# Editing a minibinder against an ABC transporter ATPase

The target is the ATPase subunit of an oligopeptide/dipeptide ABC transporter from Bacillota.

Target sequence: MLKVEGLNIGFSSGNEDGRVVKNVTFSLQKQEVVGIVGESGSGKSLTAMAIAGLLPPDVLAGGEIFFGRRRLRPGREEDWQNVRGREMGIVFQDPASSLNPLLPVGSQVGEVLRIHIGLTEREAEAEVIEVFKSLGIGPAKLRVRQYPHQLSGGMKQRVMLAAAICCNPSLLIADEPTTALDVTVQAQILGLLRRIVNQQQASLLIISHDLGVIAQLADRVLVMCAGEIVEEAAVGELFDHPLHPYTQTLLASVPRLDRPLYTQRKPVMEGLWGQGCSYASRCGRRQHKCLQEWPGRKKISPTRAVCCHFAAEGDANE

Starting binder sequence: MSKRERFQNLVSLYLQYGDFESLDKFSEEQLEMMLEIVKEYGKSERAKEMIEFLEKLIEKKRKER

Predicted complex (target, then binder):
């Protein structure tokens, strides 16, 4: 379905250490849900933008992106011409790429259908009404004529989802789709995403800093730290035995029923982090080797990989 | 953080806003641990719903084994 091989993304700073996304490699199978998790600034959103062909013009990108048999070359807009909006649906958090405040929301969703499917304005409106109904945007005939300011944040998110799925795409990319929503609305959006994947037999790439979102939706998780994927595992394996210290820290940050949140920190060491482990400056298990040598990607099993000098597969002695 | 503590956090998330249908991705052993954990917290209507769901799901997985 999707293959990303050696993806590197950086700004026009002119040196290799200016990369924000570093040698990112993964695949997504048909009808698979893959989550990318990590802190803000880890490169998750830029990775999604690269796959969607939406990187800003001042961003340099290299590597290979394959969507089925199609090669999508960063910087070559024509490669996405018959992909975006049609076979690839995209939901981003960015309000600036959100709904045009001067147009009714139904008109904006219908434009996707008119452009990519060739429906007339009347046909597109009828289809938008049905998509709105399927996403719980009711009363749909009223809602299609409303402007964005007349909708709640949760309803705006559902409309953005409608625009992303109205052409029945085979791949959905969702970047922080529930951030800034209250817990009840978040649960509703997550439920909608799960139904869309199941009913349309679509693949989903979901990006979140929230492990609860990832735990519910993803089959497989990619943990991204400082532009690099540092751990890969099935969701159950990640919770059963996280291997990377960064992953362990992320899992410890999840709210608990009977314990306050605590983290153990080493003092931040300023300086030369570019040679070694991407987490070394904050790692409680840091050793001299971690500062000097990149640990490499270590395949632990068919489903697990980790970038840590001291991780061991099958260690039950946590 | 121990394995059990990570699954305690996961149960807490499911009690707050989780979709129980997504629990199918976990192994029988993991589901049994979650069931034990949620029974310890035990009284809310949501917790009772999660217990019922887990019991049915574990039984289903045993039959498929």
């Amino acid at each position: 379905m999707l293959k990303v091989e050696g993806l590197n993304i950086g700004f026009s700073s002119g040196n290799e250490d200016g990369r924000v996304v570093k040698n990112v490699t993964f695949s997504l199978q048909k009808q698979e849900v893959v989550g990318i998790v990590g802190e803000s600034g880890s490169g998750k959103s830029l990775t999604a933008m690269a796959i969607a062909g939406l990187l800003p013009p001042d961003v340099l990108a290299g590597g290979e992106i394959f969507f089925g048999r199609r090669r999508l070359r960063p910087g070559r807009e024509e490669d996405w011409q018959n992909v975006r909006g049609r076979e690839m649906g995209i939901v981003f958090q960015d309000p600036a790429s959100s709904l045009n405040p001067l147009l009714p929301v139904g008109s904006q969703v219908g434009e996707v259908l008119r452009i990519h499917i060739g429906l007339t304005e009347r046909e597109a409106e009828a289809e938008v009404i049905e998509v709105f109904k399927s996403l719980g945007i009711g009363p749909a005939k009223l809602r299609v004529r409303q402007y964005p300011h007349q909708l709640s944040g949760g309803m705006k998110q559902r409309v953005m989802l409608a625009a992303a799925i109205c052409c029945n795409p085979s791949l959905l990319i969702a970047d922080e789709p529930t951030t800034a929503l209250d817990v009840t609305v978040q649960a509703q959006i997550l439920g909608l995403l799960r139904r869309i994947v199941n009913q349309q037999q679509a693949s989903l790439l979901i990006i979140s800093h929230d492990l609860g979102v990832i735990a519910q939706l993803a089959d497989r998780v990619l943990v991204m730290c400082a532009g690099e994927i540092v751990e890969e595992a099935a969701v159950g394996e990640l919770f059963d035995h996280p291997l990377h210290p960064y992953t362990q820290t992320l899992l410890a940050s999840v709210p608990r029923l009977d314990r306050p949140l605590y983290t153990q920190r080493k003092p931040v060491m300023e300086g030369l982090w570019g040679q070694g482990c991407s987490y070394a400056s904050r790692c409680g298990r840091r050793q001299h080797k971690c500062l000097q040598e990149w640990p490499g990607r270590k395949k632990i099993s068919p489903t697990r990989a980790v970038c840590c000098h001291f991780a061991a597969e099958g260690d039950a002695n946590e | 953080m121990s394995k059990r503590e990570r699954f305690q956090n996961l149960v807490s998330l499911y009690l707050q806003y989780g979709d129980f249908e997504s629990l199918d991705k976990f192994s029988e052993e993991q589901l049994e641990m979650m069931l034990e954990i949620v029974k310890e917290y035990g009284k809310s209507e949501r917790a009772k719903e999660m217990i019922e769901f887990l019991e049915k799901l574990i039984e289903k997985k045993r039959k498929e084994r």

Every structure here, and every verdict on whether an edit strengthens, weakens or preserves binding, is computed rather than measured.

## 1. Position 3

Problem: The binder's K3, in helix 1, lies against the target's D240 and forms a salt bridge with it. What does K to Y at position 3 do?

Solution: Predicted affinity falls sharply, so the starting design remains the running best. Y3 still touches D240 and hydrogen-bonds to it, but a neutral hydroxyl is probably a poor substitute for a positive charge beside this carboxylate.

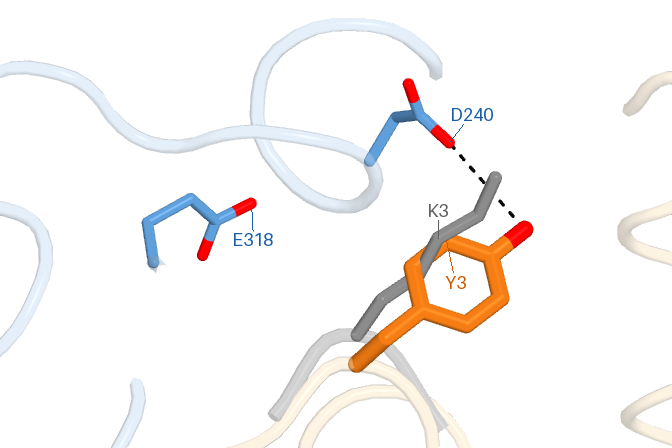
K to Y at position 3 near the target's D240 and E318, with the old side chain gray, the new one orange and target residues blue. Only one of the repeated predictions is pictured each time, with dashes for its possible hydrogen bonds; some don't hold up in repeat predictions, and the text doesn't count them.

## 2. Positions 12 and 30

Problem: The binder's S12 touches the target's L257, while Q30, in helix 3, rests on the target's G236 and hydrogen-bonds to its backbone. How do S to R at position 12 and Q to M at position 30 fare?

Solution: The pair is expected to hurt and is dropped. R12 only grazes the target's P255, and M30 contacts G236 and D240 without the hydrogen bond. The binder's F26 also loses the target's V235. Either edit could be responsible.

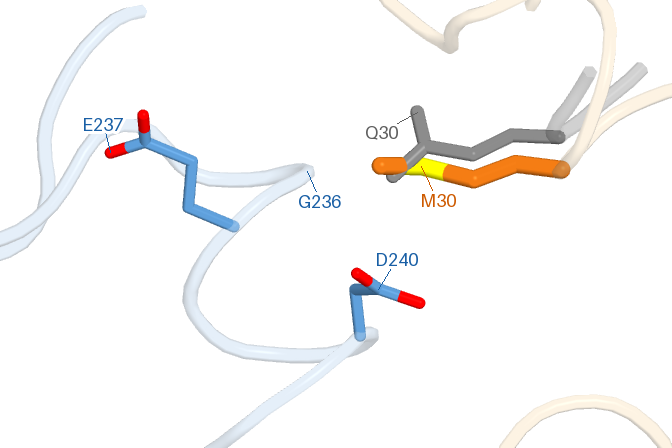
Q to M at position 30, with the target's G236, E237 and D240.

## 3. Position 25

Problem: The binder's K25, in helix 2, hydrogen-bonds to the target's backbone at A215, Q216 and A218 and touches V235. What follows from L in its place, K to L at position 25?

Solution: The edit is predicted to be strongly deleterious and is discarded. No reliable bound arrangement emerges. Leucine cannot donate side-chain hydrogen bonds to backbone carbonyls, so an anchor is probably lost.

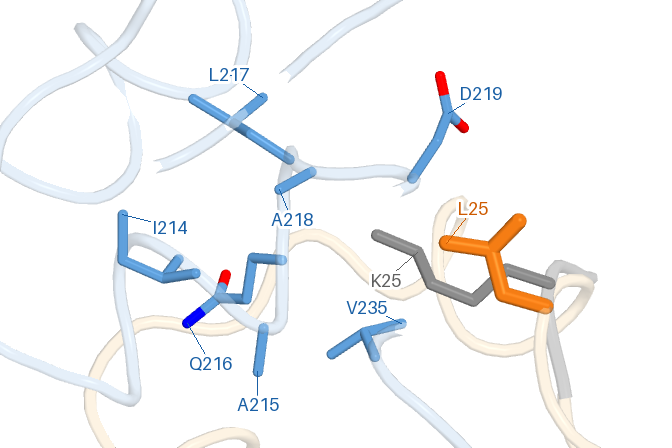
K to L at position 25, with the target's I214 through D219 and V235.

## 4. Position 10

Problem: The binder's L10, in helix 1, sits against the target's F239. What is the effect of L to W at position 10?

Solution: Predicted affinity drops steeply, and leucine stays. The binder cannot be placed on the target with confidence. The indole may be too bulky for the space beside F239.

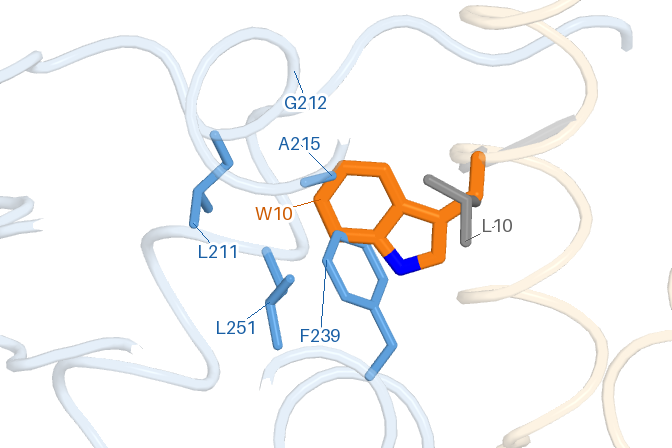
L to W at position 10, overlaid on the earlier design's pose, with the target's L211, G212, A215, F239 and L251.

## 5. Position 19

Problem: The binder's loop residue D19 forms a salt bridge with the target's R194, and its backbone hydrogen-bonds to the target's Q216. How does D to G at position 19 turn out?

Solution: It is expected to hurt badly and is rejected. The modelled complex is too uncertain to read contacts from. Glycine's flexibility may unsettle the loop between the first two helices.

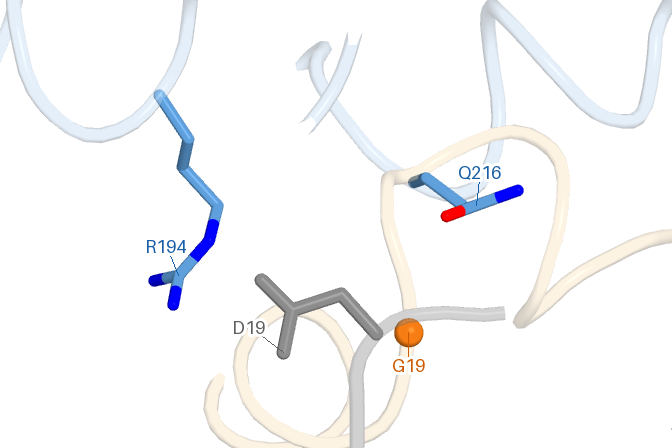
D to G at position 19, overlaid on the earlier design's pose, with the target's R194 and Q216.

## 6. Positions 9 and 13

Problem: In binder helix 1, N9 touches the target's V254 and R256, and L13 also touches V254. What comes of N to S at position 9 with L to T at position 13?

Solution: Predicted affinity rises, and this design becomes the running best. S9 keeps V254 and hydrogen-bonds to the target's backbone at V254 and P255, while T13 meets G212 and Q216. Smaller side chains may let the helix settle better, though neither edit can be credited alone.

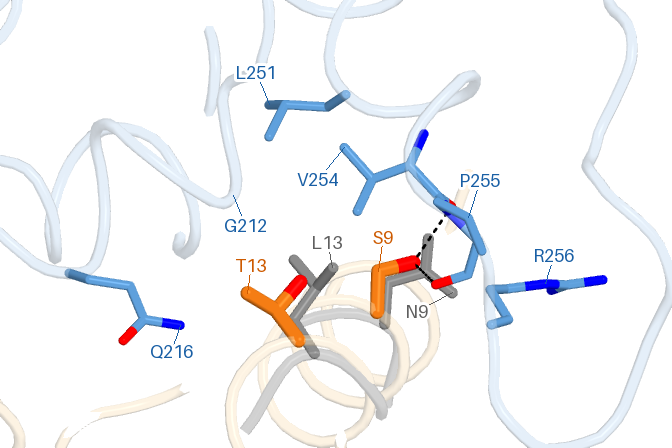
N to S at position 9 and L to T at position 13, with the target's G212, Q216, L251 and V254 through R256.

## 7. Positions 8 and 14

Problem: The binder's Q8 brushes the target's L257 and D258, and Y14 lies against the target's Q216. What do Q to K at position 8 and Y to A at position 14 do?

Solution: Together they are predicted to be deleterious, and neither is kept. K8 makes no lasting contact, A14 hardly reaches Q216, and the binder's D19 loses its backbone bond to that residue. Removing the ring is a plausible cause, but the edits are not separated.

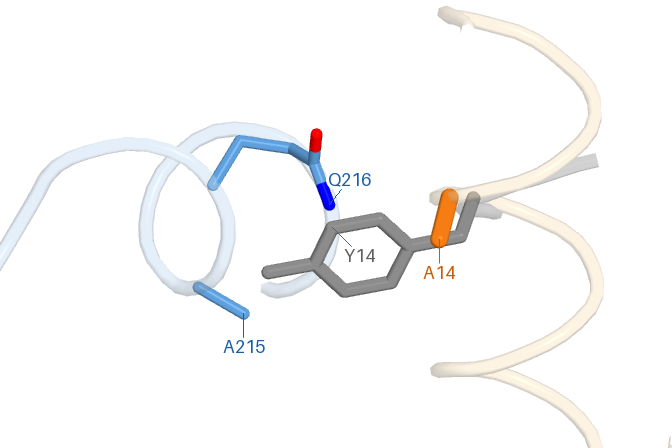
Y to A at position 14, with the target's A215 and Q216.

## 8. Position 19

Problem: The binder's D19 pairs with the target's R194 and bonds through its backbone to Q216. What about D to I at position 19?

Solution: The edit is predicted to be neutral, leaving the running best unchanged. I19 nestles against the target's L190, G191, R194 and L217. Nonpolar contact may offset the lost salt bridge, which suggests that glycine's problem is more than missing charge.

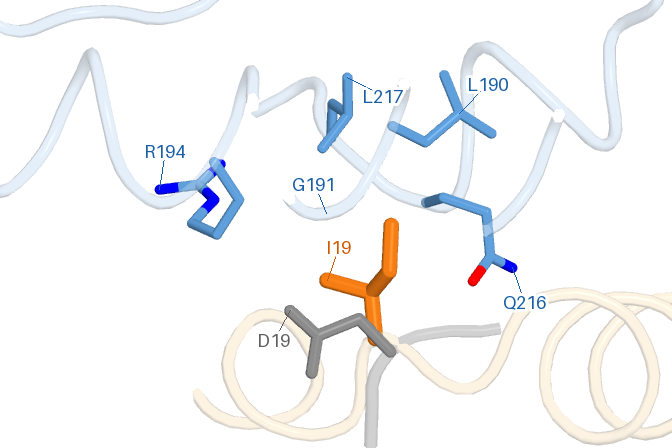
D to I at position 19, with the target's L190, G191, R194, Q216 and L217.

## 9. Position 7

Problem: The binder's F7, in helix 1, contacts the target's F239 and D240. How does F to W at position 7 fare?

Solution: It is expected to help, and the design is the new running best. W7 lies against the target's G236 and F239 and hydrogen-bonds to D240. The binder's Q30 also trades G236 for a hydrogen bond to D240. Indole likely suits this spot because it offers both an aromatic face and an NH donor.

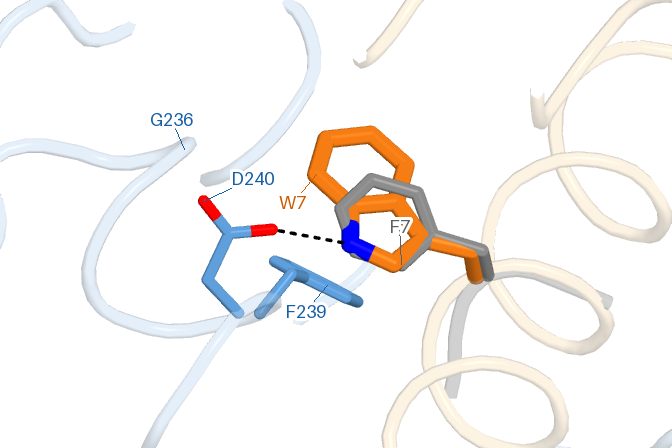
F to W at position 7, with the target's G236, F239 and D240.

## 10. Position 13

Problem: The binder's T13 now rests on the target's G212. What does T to A at position 13 change?

Solution: Predicted affinity holds steady, and threonine is retained. A13 only skims G212 and Q216, while the binder's L10 gains the target's A215 and Y17 gains G212. Threonine's hydroxyl appears dispensable.

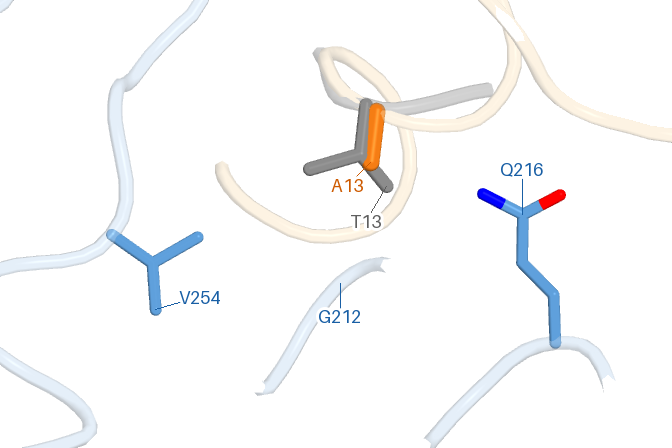
T to A at position 13, with the target's G212, Q216 and V254.

## 11. Position 17

Problem: The binder's loop residue Y17 contacts the target's V183, Q186, A187, L190, V213 and Q216, and hydrogen-bonds to D210. What happens with Y to W at position 17?

Solution: Little change is predicted, so tyrosine stays. W17 lacks the D210 bond but covers V183, L190, G212, V213 and Q216. This largely nonpolar patch seems to accept either ring.

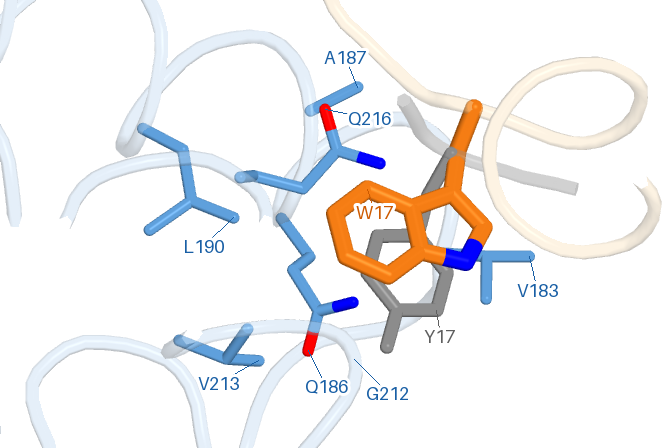
Y to W at position 17, with the target's V183, Q186, A187, L190, G212, V213 and Q216.

## 12. Positions 22 and 26

Problem: The binder's S22, in helix 2, hydrogen-bonds to the backbone of the target's Q216, and loop residue F26 covers the target's V235 and G236. How do S to R at position 22 and F to I at position 26 perform?

Solution: Predicted affinity falls a long way, and both are discarded. R22 bonds to the target's backbone at L217 and A218 and pairs with D219, but I26 has no stable contact. The binder's K25 also loses its bonds to A215 and Q216. Arginine may displace that lysine, the missing ring may matter, or both.

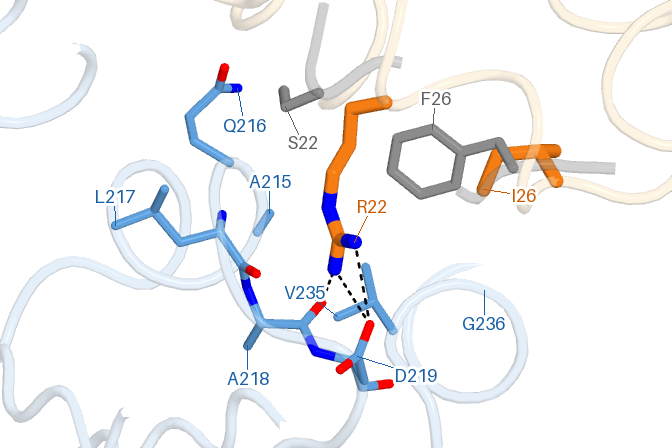
S to R at position 22 and F to I at position 26, with the target's A215 through D219, V235 and G236.

## 13. Position 22

Problem: The binder's S22 bonds to the target's Q216 backbone. What is the result of S to E at position 22 alone?

Solution: This is expected to hurt greatly, so serine remains. E22 forms a salt bridge with the target's R194, but its own bond to Q216 is gone, as is that of the binder's D19. A short hydrogen-bond donor probably fits here better than a long charged side chain.

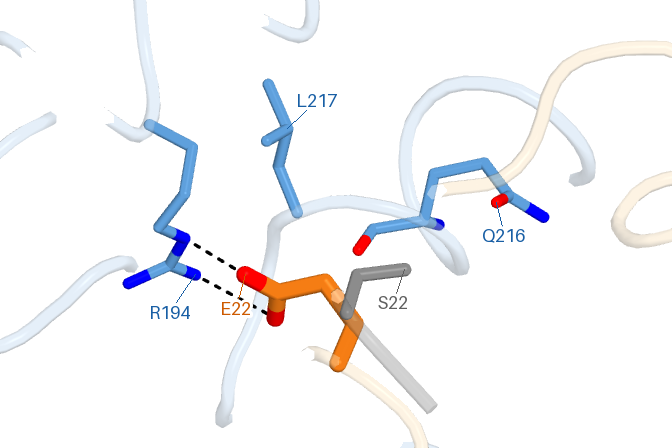
S to E at position 22, with the target's R194, Q216 and L217.

## 14. Positions 6 and 19

Problem: The binder's R6 hydrogen-bonds to the target's backbone at F239 and D240 and touches F239, P242 and L251. Binder D19 has its backbone bond to the target's Q216. What do R to Q at position 6 and D to N at position 19 do?

Solution: The combination is predicted to be neutral and is not adopted. Q6 preserves the backbone bonds but loses L251, and N19 bonds to the backbone of the target's A187. Neither charge seems essential, although opposing effects could cancel.

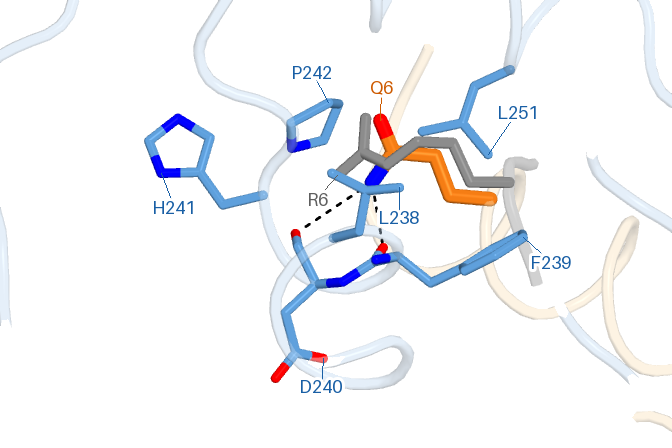
R to Q at position 6, with the target's L238 through P242 and L251.

## 15. Positions 9 and 12

Problem: The binder's S9 touches the target's V254, and S12 touches L257. What follows from S to A at position 9 and S to A at position 12?

Solution: Predicted affinity barely moves, and both serines stay. A9 keeps V254, while A12 meets the target's R256 and L257. Small size probably counts for more than a hydroxyl along this loop.

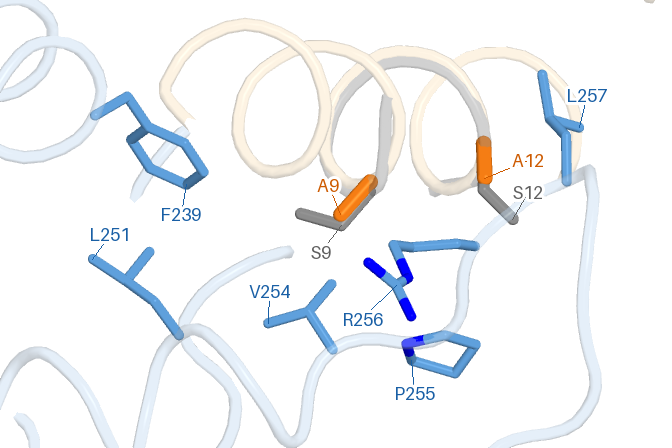
S to A at positions 9 and 12, with the target's F239, L251 and V254 through L257.

## 16. Position 25

Problem: The binder's K25 bonds to the target's backbone at A215, Q216 and A218. How does K to H at position 25 compare?

Solution: A large loss of affinity is predicted, and lysine is kept. H25 bonds to A215 and A218 and touches V235, but misses Q216. These carbonyls likely favor lysine's reach and positive charge, which neither leucine nor a mostly neutral histidine matches.

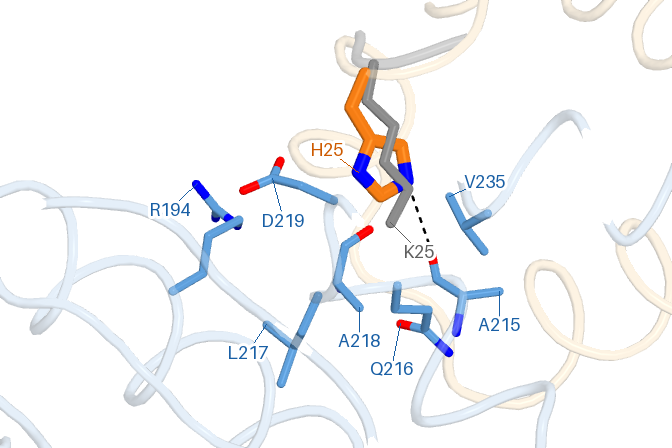
K to H at position 25, with the target's R194, A215 through D219 and V235.

## 17. Positions 26 and 41

Problem: The binder's F26 covers the target's V235 and G236, and Y41, in helix 3, touches the target's L257 and D258. What comes of F to Y at position 26 with Y to V at position 41?

Solution: The pair is expected to make little difference and is not carried forward. Y26 keeps the same partners and adds a bond to the target's A215 backbone, while V41 scarcely reaches L257. The binder's K25 loses its Q216 bond. Gains and losses may balance.

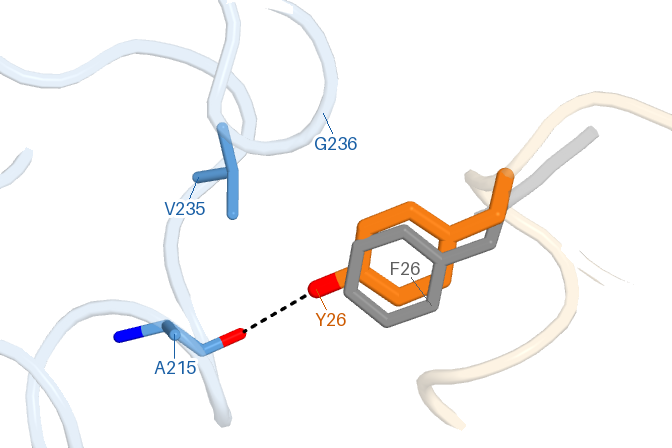
F to Y at position 26, with the target's A215, V235 and G236.

## What this target wants

The best overall is design 9, which combines F to W at position 7, N to S at position 9 and L to T at position 13. Its modelled interface is confident, and its predicted affinity is far above the starting design's.

Final binder sequence: MSKRERWQSLVSTYLQYGDFESLDKFSEEQLEMMLEIVKEYGKSERAKEMIEFLEKLIEKKRKER

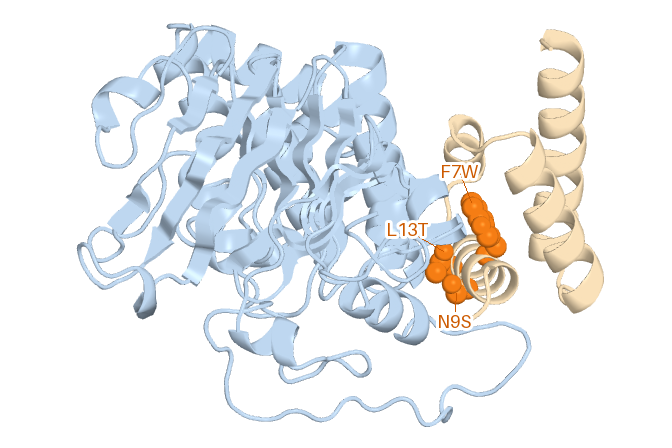
The whole final complex, with the target pale blue, the binder pale orange and side chains that differ from the start as orange spheres.

Around the target's F239 and D240, the predictions favor a binder with a positive lysine at position 3, tryptophan at 7, leucine at 10 and a hydrogen-bond donor at 6. Along the target's backbone from A215 to A218, they favor lysine at 25 and serine at 22.

They also favor small residues at binder positions 9 and 13 and accept them at 12, while tyrosine or tryptophan suits the nonpolar patch at 17. Rings at 14 and 26 and glutamine at 30 look worth keeping, though that evidence comes only from paired edits.

The predictions argue against tyrosine at 3, tryptophan at 10, glycine at the otherwise tolerant 19, long charged side chains at 22, and leucine or histidine at 25. They give no support to trading the hydrogen bonds around the target's Q216 for a new salt bridge.